# Designing a minibinder for dTDP-4-dehydrorhamnose 3,5-epimerase

The target is dTDP-4-dehydrorhamnose 3,5-epimerase: MEVIKTAIEGVFIIEPRLFKDDRGYFFESFSQREFNEKVRKVNFVQDNESKSSYGVLRGLHFQKPPYAQSKLVRVIKGAVLDVAVDIRKGSPTFGKYVSVELTEDNHRQFFIPRGFAHGFSVLTDEVIFQYKCDNFYAPQSEGALAWDDPDLGIDWRVPANEIVLSEKDNHHELLKDASWLFNYNESLY

The starting binder, our first parent sequence: MEYRIERKRRVSRDRRGGRERRYVDFEAYDEDDELLARVRVIAFRVDGEIRVNIDVNELTERGTAEELRELMDLAAAEDPEEILREVEQ

Co-folded model of the target and the binder:
């Protein structure tokens, strides 16, 4: 696999190595040894899968310590715009984001370390979205930020009038008003 | 593999609050003029400070890690002040 550094330290795009022939393709979608060697040492403990329709937007989500999460994200069917926002106070990249198009055709993966808020928007009629986490779901530690925060300036590539949100995701704090954020100088691993 | 890179500039205005955004797109094309990848640099001001974000806007199945790495390096080397000034011409 090939690992591509982004403009935010610790946030990576991952290109899998495909083996193709007349019958289709094969690739190792995850290898713990190769991931630890090329990306970072992370013990993924839970895999999640969801199905969503066009214009669905989920985010911007995180979990607080001690249940902070790294995520390794991929798309099985369809396409999303996947977004990672640096929410570590004092970070040189605080309030910045990287977004990346993940599709069934490009097979790309996105690694989002602890200390980031995560979201995605669905670009196709349906998406099957899958990710690995290094901490279990902990509802008591959930946090979130507003998807449409004007200071983040995220272009979700779906017209605003076509965005579909849960009631909960429509009512989150702006980054500048956040009641809780990570601290850059605090170890999360 | 041979590919060429084009740098393009674009402007958009955010109707919310009237904020103006500047885009610089780096696009990689193959020998047949087919798009391999696009990396977009997005710049705007927030409270007097320049915010710069990267959108890996388009990744075709023809594109590889090699051109994407180069596009990301070019995007990271952009001067935010220069991006914001390019529209005034």
């Amino acid at each position: 696999m090939e690992v591509i550094k982004t403009a935010i330290e610790g946030v990576f795009i991952i290109e899998p190595r495909l083996f193709k022939d007349d019958r289709g393709y094969f690739f190792e979608s995850f290898s713990q040894r190769e991931f630890n060697e090329k990306v970072r040492k992370v013990n993924f403990v839970q895999d999640n899968e969801s199905k969503s329709s066009y214009g669905v937007l989920r985010g911007l989500h995180f979990q607080k310590p001690p249940y902070a999460q790294s995520k390794l994200v991929r798309v099985i069917k369809g396409a999303v715009l996947d977004v990672a926002v640096d929410i570590r106070k004092g970070s040189p990249t605080f309030g910045k984001y990287v977004s990346v198009e993940l599709t069934e055709d490009n097979h790309r993966q996105f690694f989002i370390p602890r200390g980031f808020a995560h979201g995605f928007s669905v670009l196709t009629d349906e998406v099957i979205f899958q990710y690995k986490c290094d901490n279990f779901y902990a509802p008591q530690s959930e946090g979130a930020l507003a998807w449409d925060d004007p200071d983040l300036g995220i272009d979700w590539r779906v017209p605003a009038n076509e965005i579909v949100l849960s009631e909960k995701d429509n009512h989150h704090e702006l980054l500048k008003d956040a009641s809780w954020l990570f601290n850059y100088n605090e170890s999360l691993y | 593999m041979e590919y060429r890179i084009e740098r393009k500039r674009r402007v958009s205005r955010d109707r919310r609050g009237g904020r103006e955004r500047r885009y610089v797109d780096f696009e990689a094309y193959d020998e047949d003029d087919e798009l391999l990848a696009r990396v977009r640099v997005i710049a705007f001001r927030v409270d007097g400070e320049i915010r710069v974000n990267i959108d890996v806007n388009e990744l075709t199945e023809r594109g590889t890690a090699e051109e994407l790495r180069e596009l990301m390096d070019l995007a990271a080397a952009e001067d935010p002040e220069e991006i914001l000034r390019e529209v005034e011409q």

All structures and effects described here are computed predictions about the interface, not measurements.

## The binder's strands and helix

What happens with leucine in place of the binder's Phe44, whose ring on strand 3 rests against the target's Asp151 and Gly153? Predicted binding is greatly reduced. No reliable complex emerges, suggesting that the smaller side chain gives too little support in this sequence.

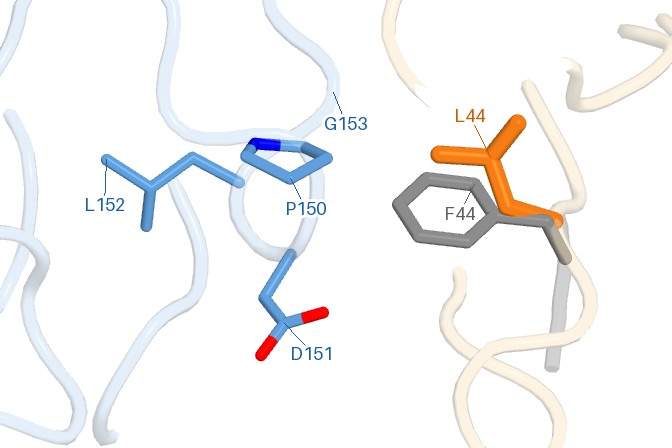
Leucine in place of Phe44 near target Pro150 to Gly153, with the old side chain gray, the new one orange and target residues blue. Dashes in these pictures mark polar contacts in a single prediction; some don't hold up in repeat predictions, and the text doesn't count them.

On binder strand 4, Asn53 touches the target's Tyr97 and hydrogen-bonds to its backbone. Can methionine take its place? This candidate is expected to be a much weaker binder. Its placement is uncertain, plausibly because methionine cannot reproduce the amide's hydrogen bond.

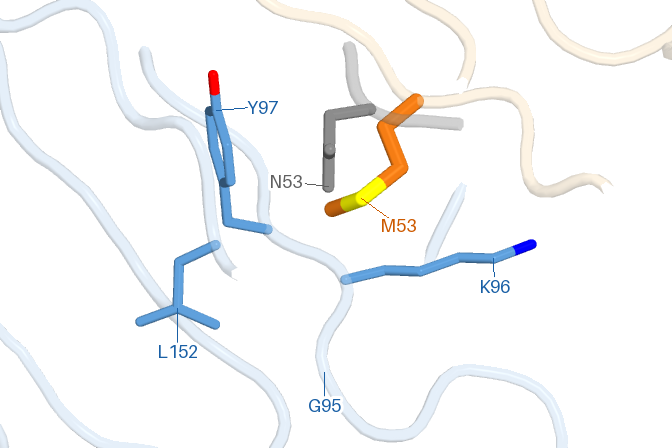
Methionine in place of Asn53, overlaid on the parent pose near target Gly95 and Tyr97.

Arg69, on the binder's helix, forms a salt bridge with target Glu2, bonds to the Val3 backbone and touches Ile4. What if glutamine replaces it, with serine in place of Glu58, which grazes target Glu101 and Arg157, and glutamate in place of Asp73, which has no stable contact? The predicted effect is strongly negative. Gln69 bonds to the target's Lys5 backbone, but the binder shifts, losing contacts with target Gly95, Pro150 and Gly153. No single replacement can be blamed.

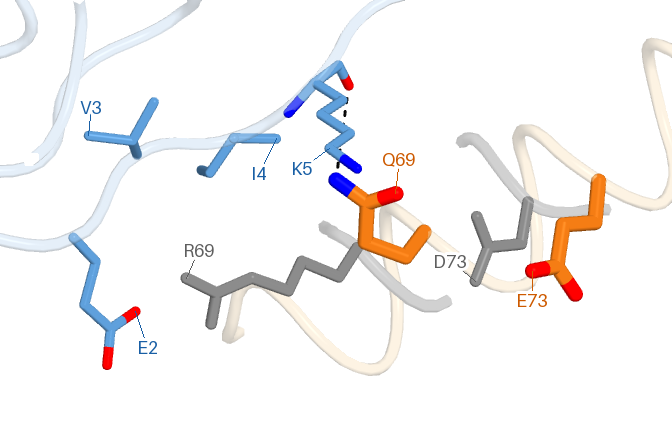
Glutamine in place of Arg69 and glutamate in place of Asp73, with target Glu2 to Lys5.

Is there room for leucine in place of Val56, which nestles against target Ile13 and Val100 while its backbone bonds to Ser99, Glu101 and Arg157? The replacement is predicted to weaken binding severely. No dependable pose results; valine's compact, strand-favoring shape probably matters where the two backbones pair.

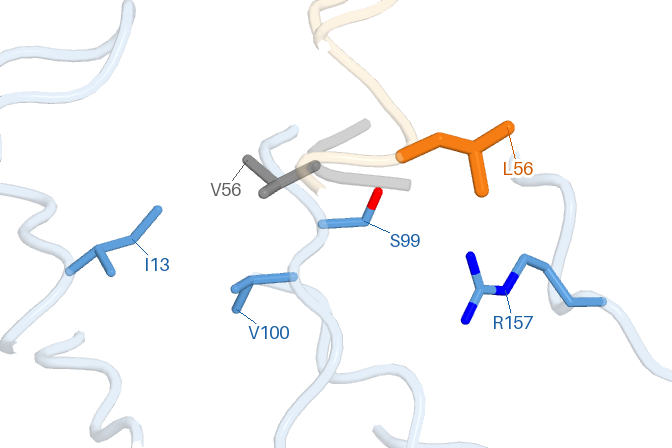
Leucine in place of Val56, beside target Ile13, Ser99, Val100 and Arg157.

The binder's Arg51 lies against target Gly95 and Lys96 and bonds to the Gly95 and Asp151 backbones. How about leucine there, with threonine in place of Val52, which brushes target Lys96, and valine in place of Ala65, which touches target Glu2 and Ile4? Predicted binding falls steeply. The complex is unsettled, perhaps through lost arginine bonds or crowding beneath the helix.

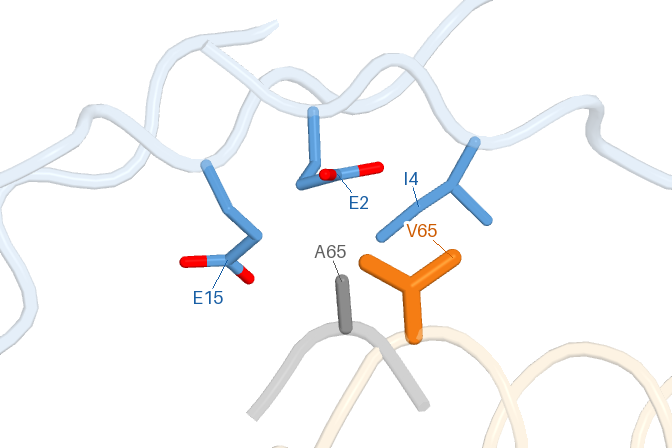
Valine in place of Ala65, near target Glu2, Ile4 and Glu15.

Suppose tyrosine takes over Arg51's site instead. What follows if we add serine in place of Asp55, which bonds to target Ser99 and pairs with Arg157, and tyrosine in place of Leu59, a loop residue against target Arg108? A far weaker binder is expected. With no trustworthy pose, the three effects cannot be separated.

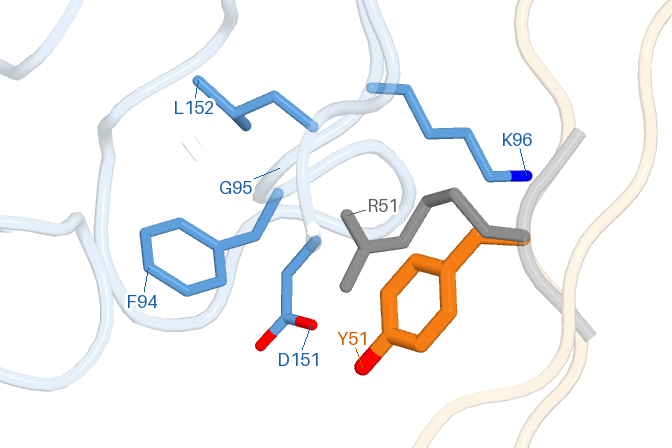
Tyrosine in place of Arg51, overlaid on the parent pose near target Gly95, Lys96 and Asp151.

And phenylalanine alone in place of Leu59, at that contact with target Arg108? Predicted binding is sharply reduced. The ring reaches target Ile4 as well as Arg108, but binder Val56 loses its backbone bond to target Glu101, and packing against target Lys96 and Arg157 loosens. The extra bulk may disturb strand 4.

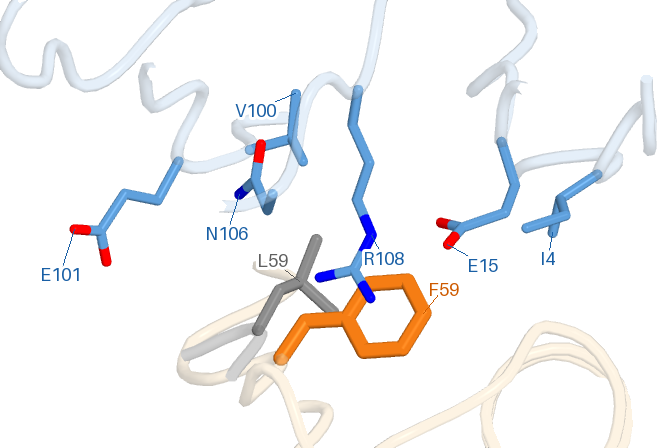
Phenylalanine in place of Leu59, among target Ile4, Glu101 and Arg108.

What does isoleucine do in place of Asp55, the partner of target Ser99 and Arg157? It is predicted to weaken binding greatly. The binder finds no convincing position, probably because a hydrocarbon cannot supply aspartate's polar interactions.

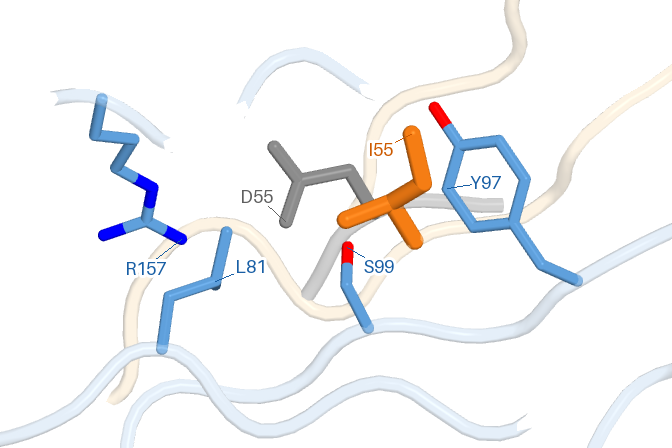
Isoleucine in place of Asp55, overlaid on the parent pose near target Ser99 and Arg157.

Now combine leucine in place of Phe44, which touches target Asp151 and Gly153, glutamine in place of Arg69, which engages target Glu2 to Ile4, and methionine in place of Ala76, a helix residue without steady contact. What do you expect? Predicted binding is improved, and this candidate becomes the parent sequence. Met76 reaches target Ala7, Gln69 touches target Ile4 and bonds to the Lys5 backbone, and Leu44 only skims the surface. Binder Ala65 also gains a backbone bond to target Glu15. The leucine and glutamine each appeared in a losing candidate, so context seems to matter. Extended helix packing may explain the gain, though methionine is never tested alone.

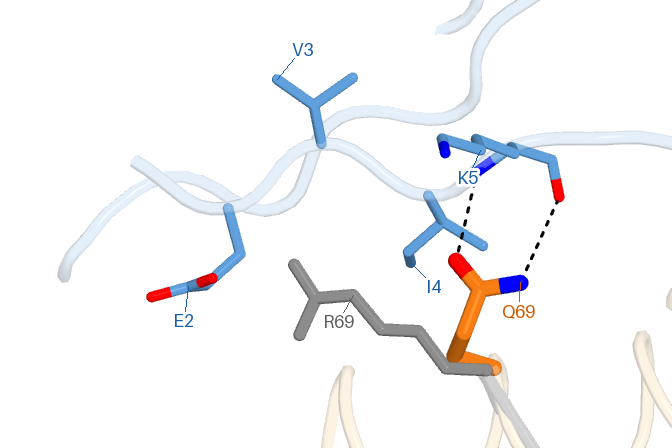
Glutamine in place of Arg69, beside target Glu2 to Lys5.

## The binder's loops and the interface rim

Can a loop position with no lasting target contact matter, say with isoleucine in place of Arg16? The predicted effect is positive, and the parent sequence takes on Ile16. It settles against target Trp147 and Ala160. Covering this hydrophobic patch apparently outweighs losses elsewhere, including binder Arg19's salt bridge to target Asp151.

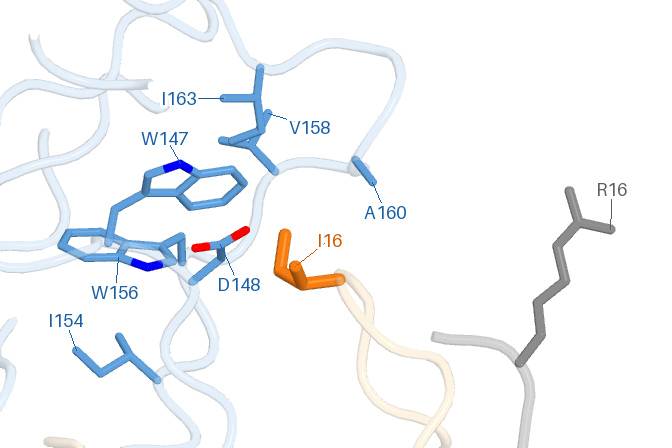
Isoleucine in place of Arg16 near target Trp147 and Ala160, with the old binder overlaid on the new pose.

What of glycine in place of Glu49, a strand 4 residue that also lacks a steady target partner? This is expected to be a much weaker binder. Glycine makes no contact either, and Arg19's salt bridge returns, so the contacts offer no explanation. Added flexibility may destabilize the strand.

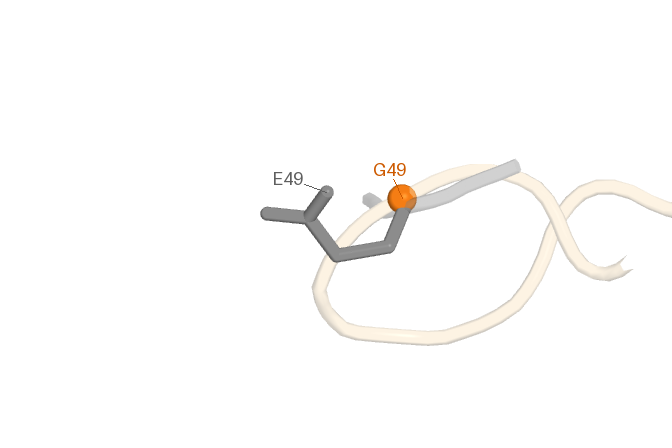
Glycine in place of Glu49, with no target residue close enough to draw.

How does leucine fare in place of Thr60, a loop residue lightly touching target Asn106 and Arg108? Predicted binding drops markedly. Leucine's contact is just as faint, while neighboring Leu59 loses its hold on both residues and binder Leu68 leaves target Ile13. These losses seem to outweigh polar contacts gained elsewhere.

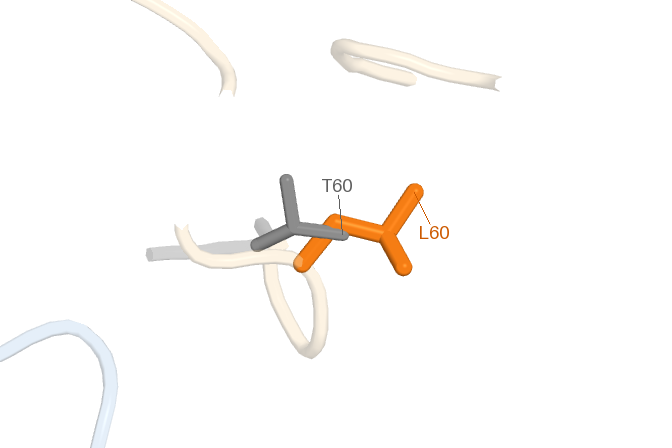
Leucine in place of Thr60, with no target residue close enough to draw.

## The helix face and the paired strand

Binder Gln69 touches target Ile4 and bonds to the Lys5 backbone. What would isoleucine do in its place? It is predicted to weaken binding substantially. The packing survives but the hydrogen bond goes, suggesting that this position benefits from a polar tip.

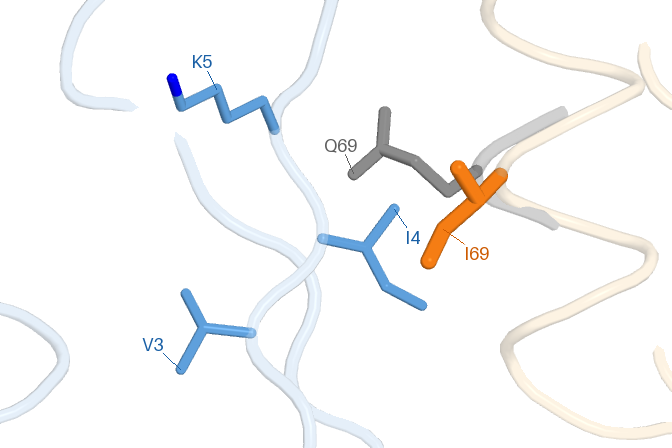
Isoleucine in place of Gln69, beside target Val3, Ile4 and Lys5.

What if arginine returns in place of that same Gln69, with isoleucine in place of Arg19, which touches and bonds to target Pro150, and tyrosine in place of Met72, which rests on target Thr6? The predicted effect is heavily negative. No clear binding mode remains; a lost bond or the bulky ring could contribute, but neither is isolated.

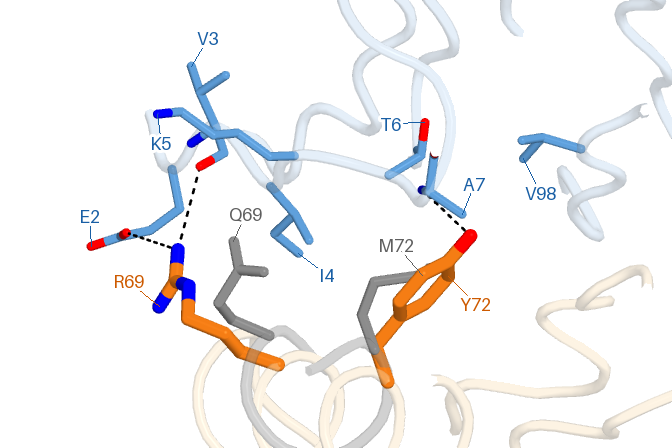
Tyrosine in place of Met72 and arginine in place of Gln69, near target Glu2 to Ala7.

Binder Val46 touches target Asp151, while binder Asn53 and Asp55 bond to target Tyr97 and Ser99. How do histidine, glutamate and threonine perform in their respective places? Predicted binding is far poorer. The pose is unreliable, possibly because the strand's hydrogen bonds need particular side-chain geometry as well as polarity.

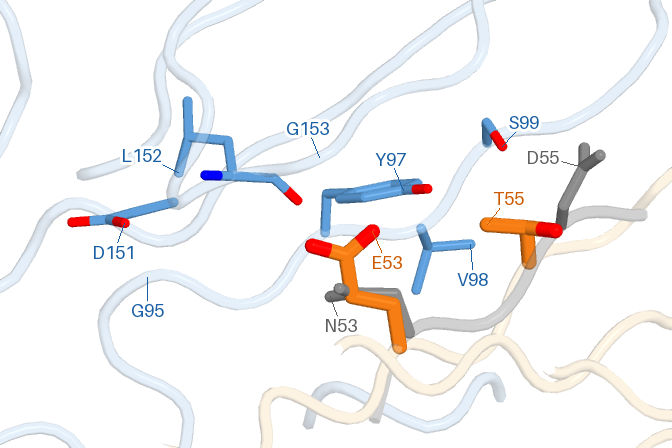
Glutamate in place of Asn53 and threonine in place of Asp55, overlaid on the parent pose near target Tyr97 and Ser99.

In the loop before the helix, what comes of glutamine in place of Glu61, the salt-bridge partner of target Lys20? Predicted binding is reduced. Glutamine touches target Asp105 and bonds to its backbone, apparently an inadequate trade for the charge pair.

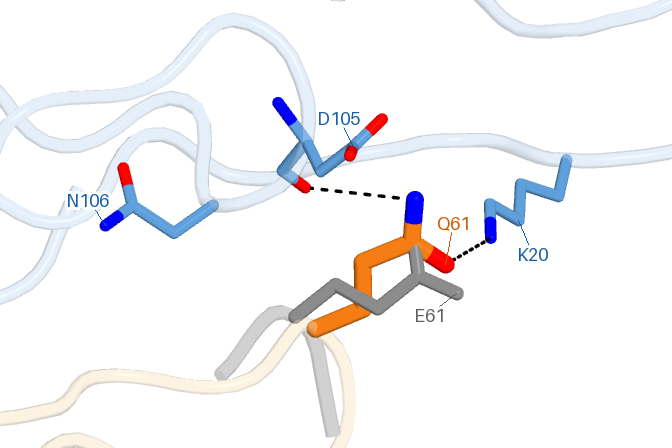
Glutamine in place of Glu61, near target Lys20, Asp105 and Asn106.

Could leucine serve in place of Asp55, which in this parent sequence bonds only to target Ser99? A much weaker binder is expected. As with isoleucine, no credible complex forms, pointing again to a need for the hydrogen bond.

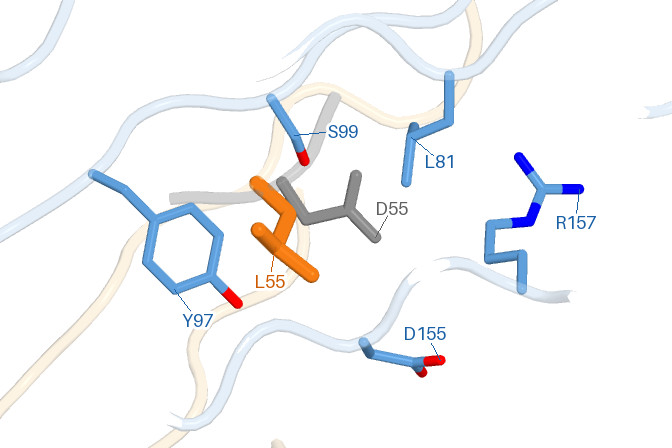
Leucine in place of Asp55, overlaid on the parent pose near target Ser99 and Arg157.

What about isoleucine in place of Glu67, a helix residue with no persistent target contact? It is predicted to strengthen binding, and the replacement is kept. Ile67 has no steady contact either, but the backbones of binder Thr60 and Glu61 gain bonds to target Arg108, while contacts with target Trp147 and Pro150 fade. The benefit is presumably indirect, perhaps through how the helix and loop settle.

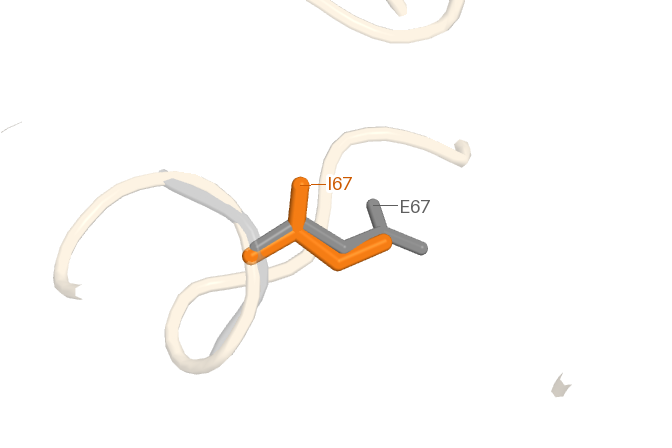
Isoleucine in place of Glu67, with no target residue close enough to draw.

## The whole interface

The best design carries Ile16, Leu44, Ile67, Gln69 and Met76, and is expected to bind far more strongly than the start: MEYRIERKRRVSRDRIGGRERRYVDFEAYDEDDELLARVRVIALRVDGEIRVNIDVNELTERGTAEILQELMDLAMAEDPEEILREVEQ

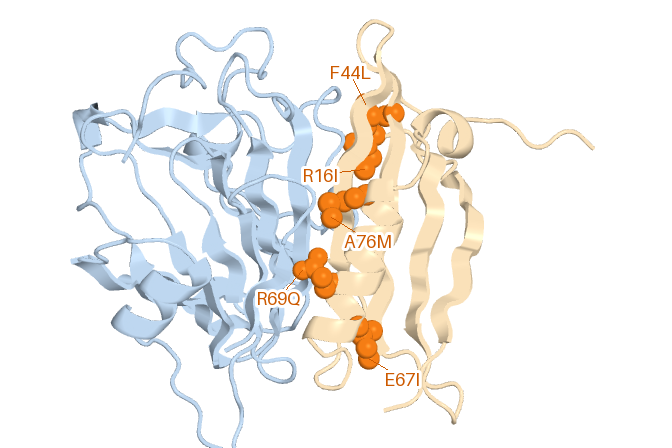
The final complex, with the target pale blue, the binder pale orange and side chains that differ from the start as orange spheres.

What does this target want? The predictions favor a binder strand paired with the target's backbone from Tyr97 to Glu101, carrying compact Val56 and the hydrogen-bonding side chains of Arg51, Asn53 and Asp55. Alongside it, they favor a helix that lays nonpolar Ala65, Leu68, Met72 and Met76 over target Glu2 to Ala7, with polar Gln69 reaching the backbone. At the binder's edges, they prefer acidic Glu61 opposite target Lys20, a loop backbone that engages target Arg108, and hydrophobic isoleucine at positions 16 and 67.

They argue against hydrophobic replacements at binder positions 53, 55 and 69, larger side chains at 56, 59 and 60, and glycine at 49. Leucine at 44 is favored only in combination with other replacements.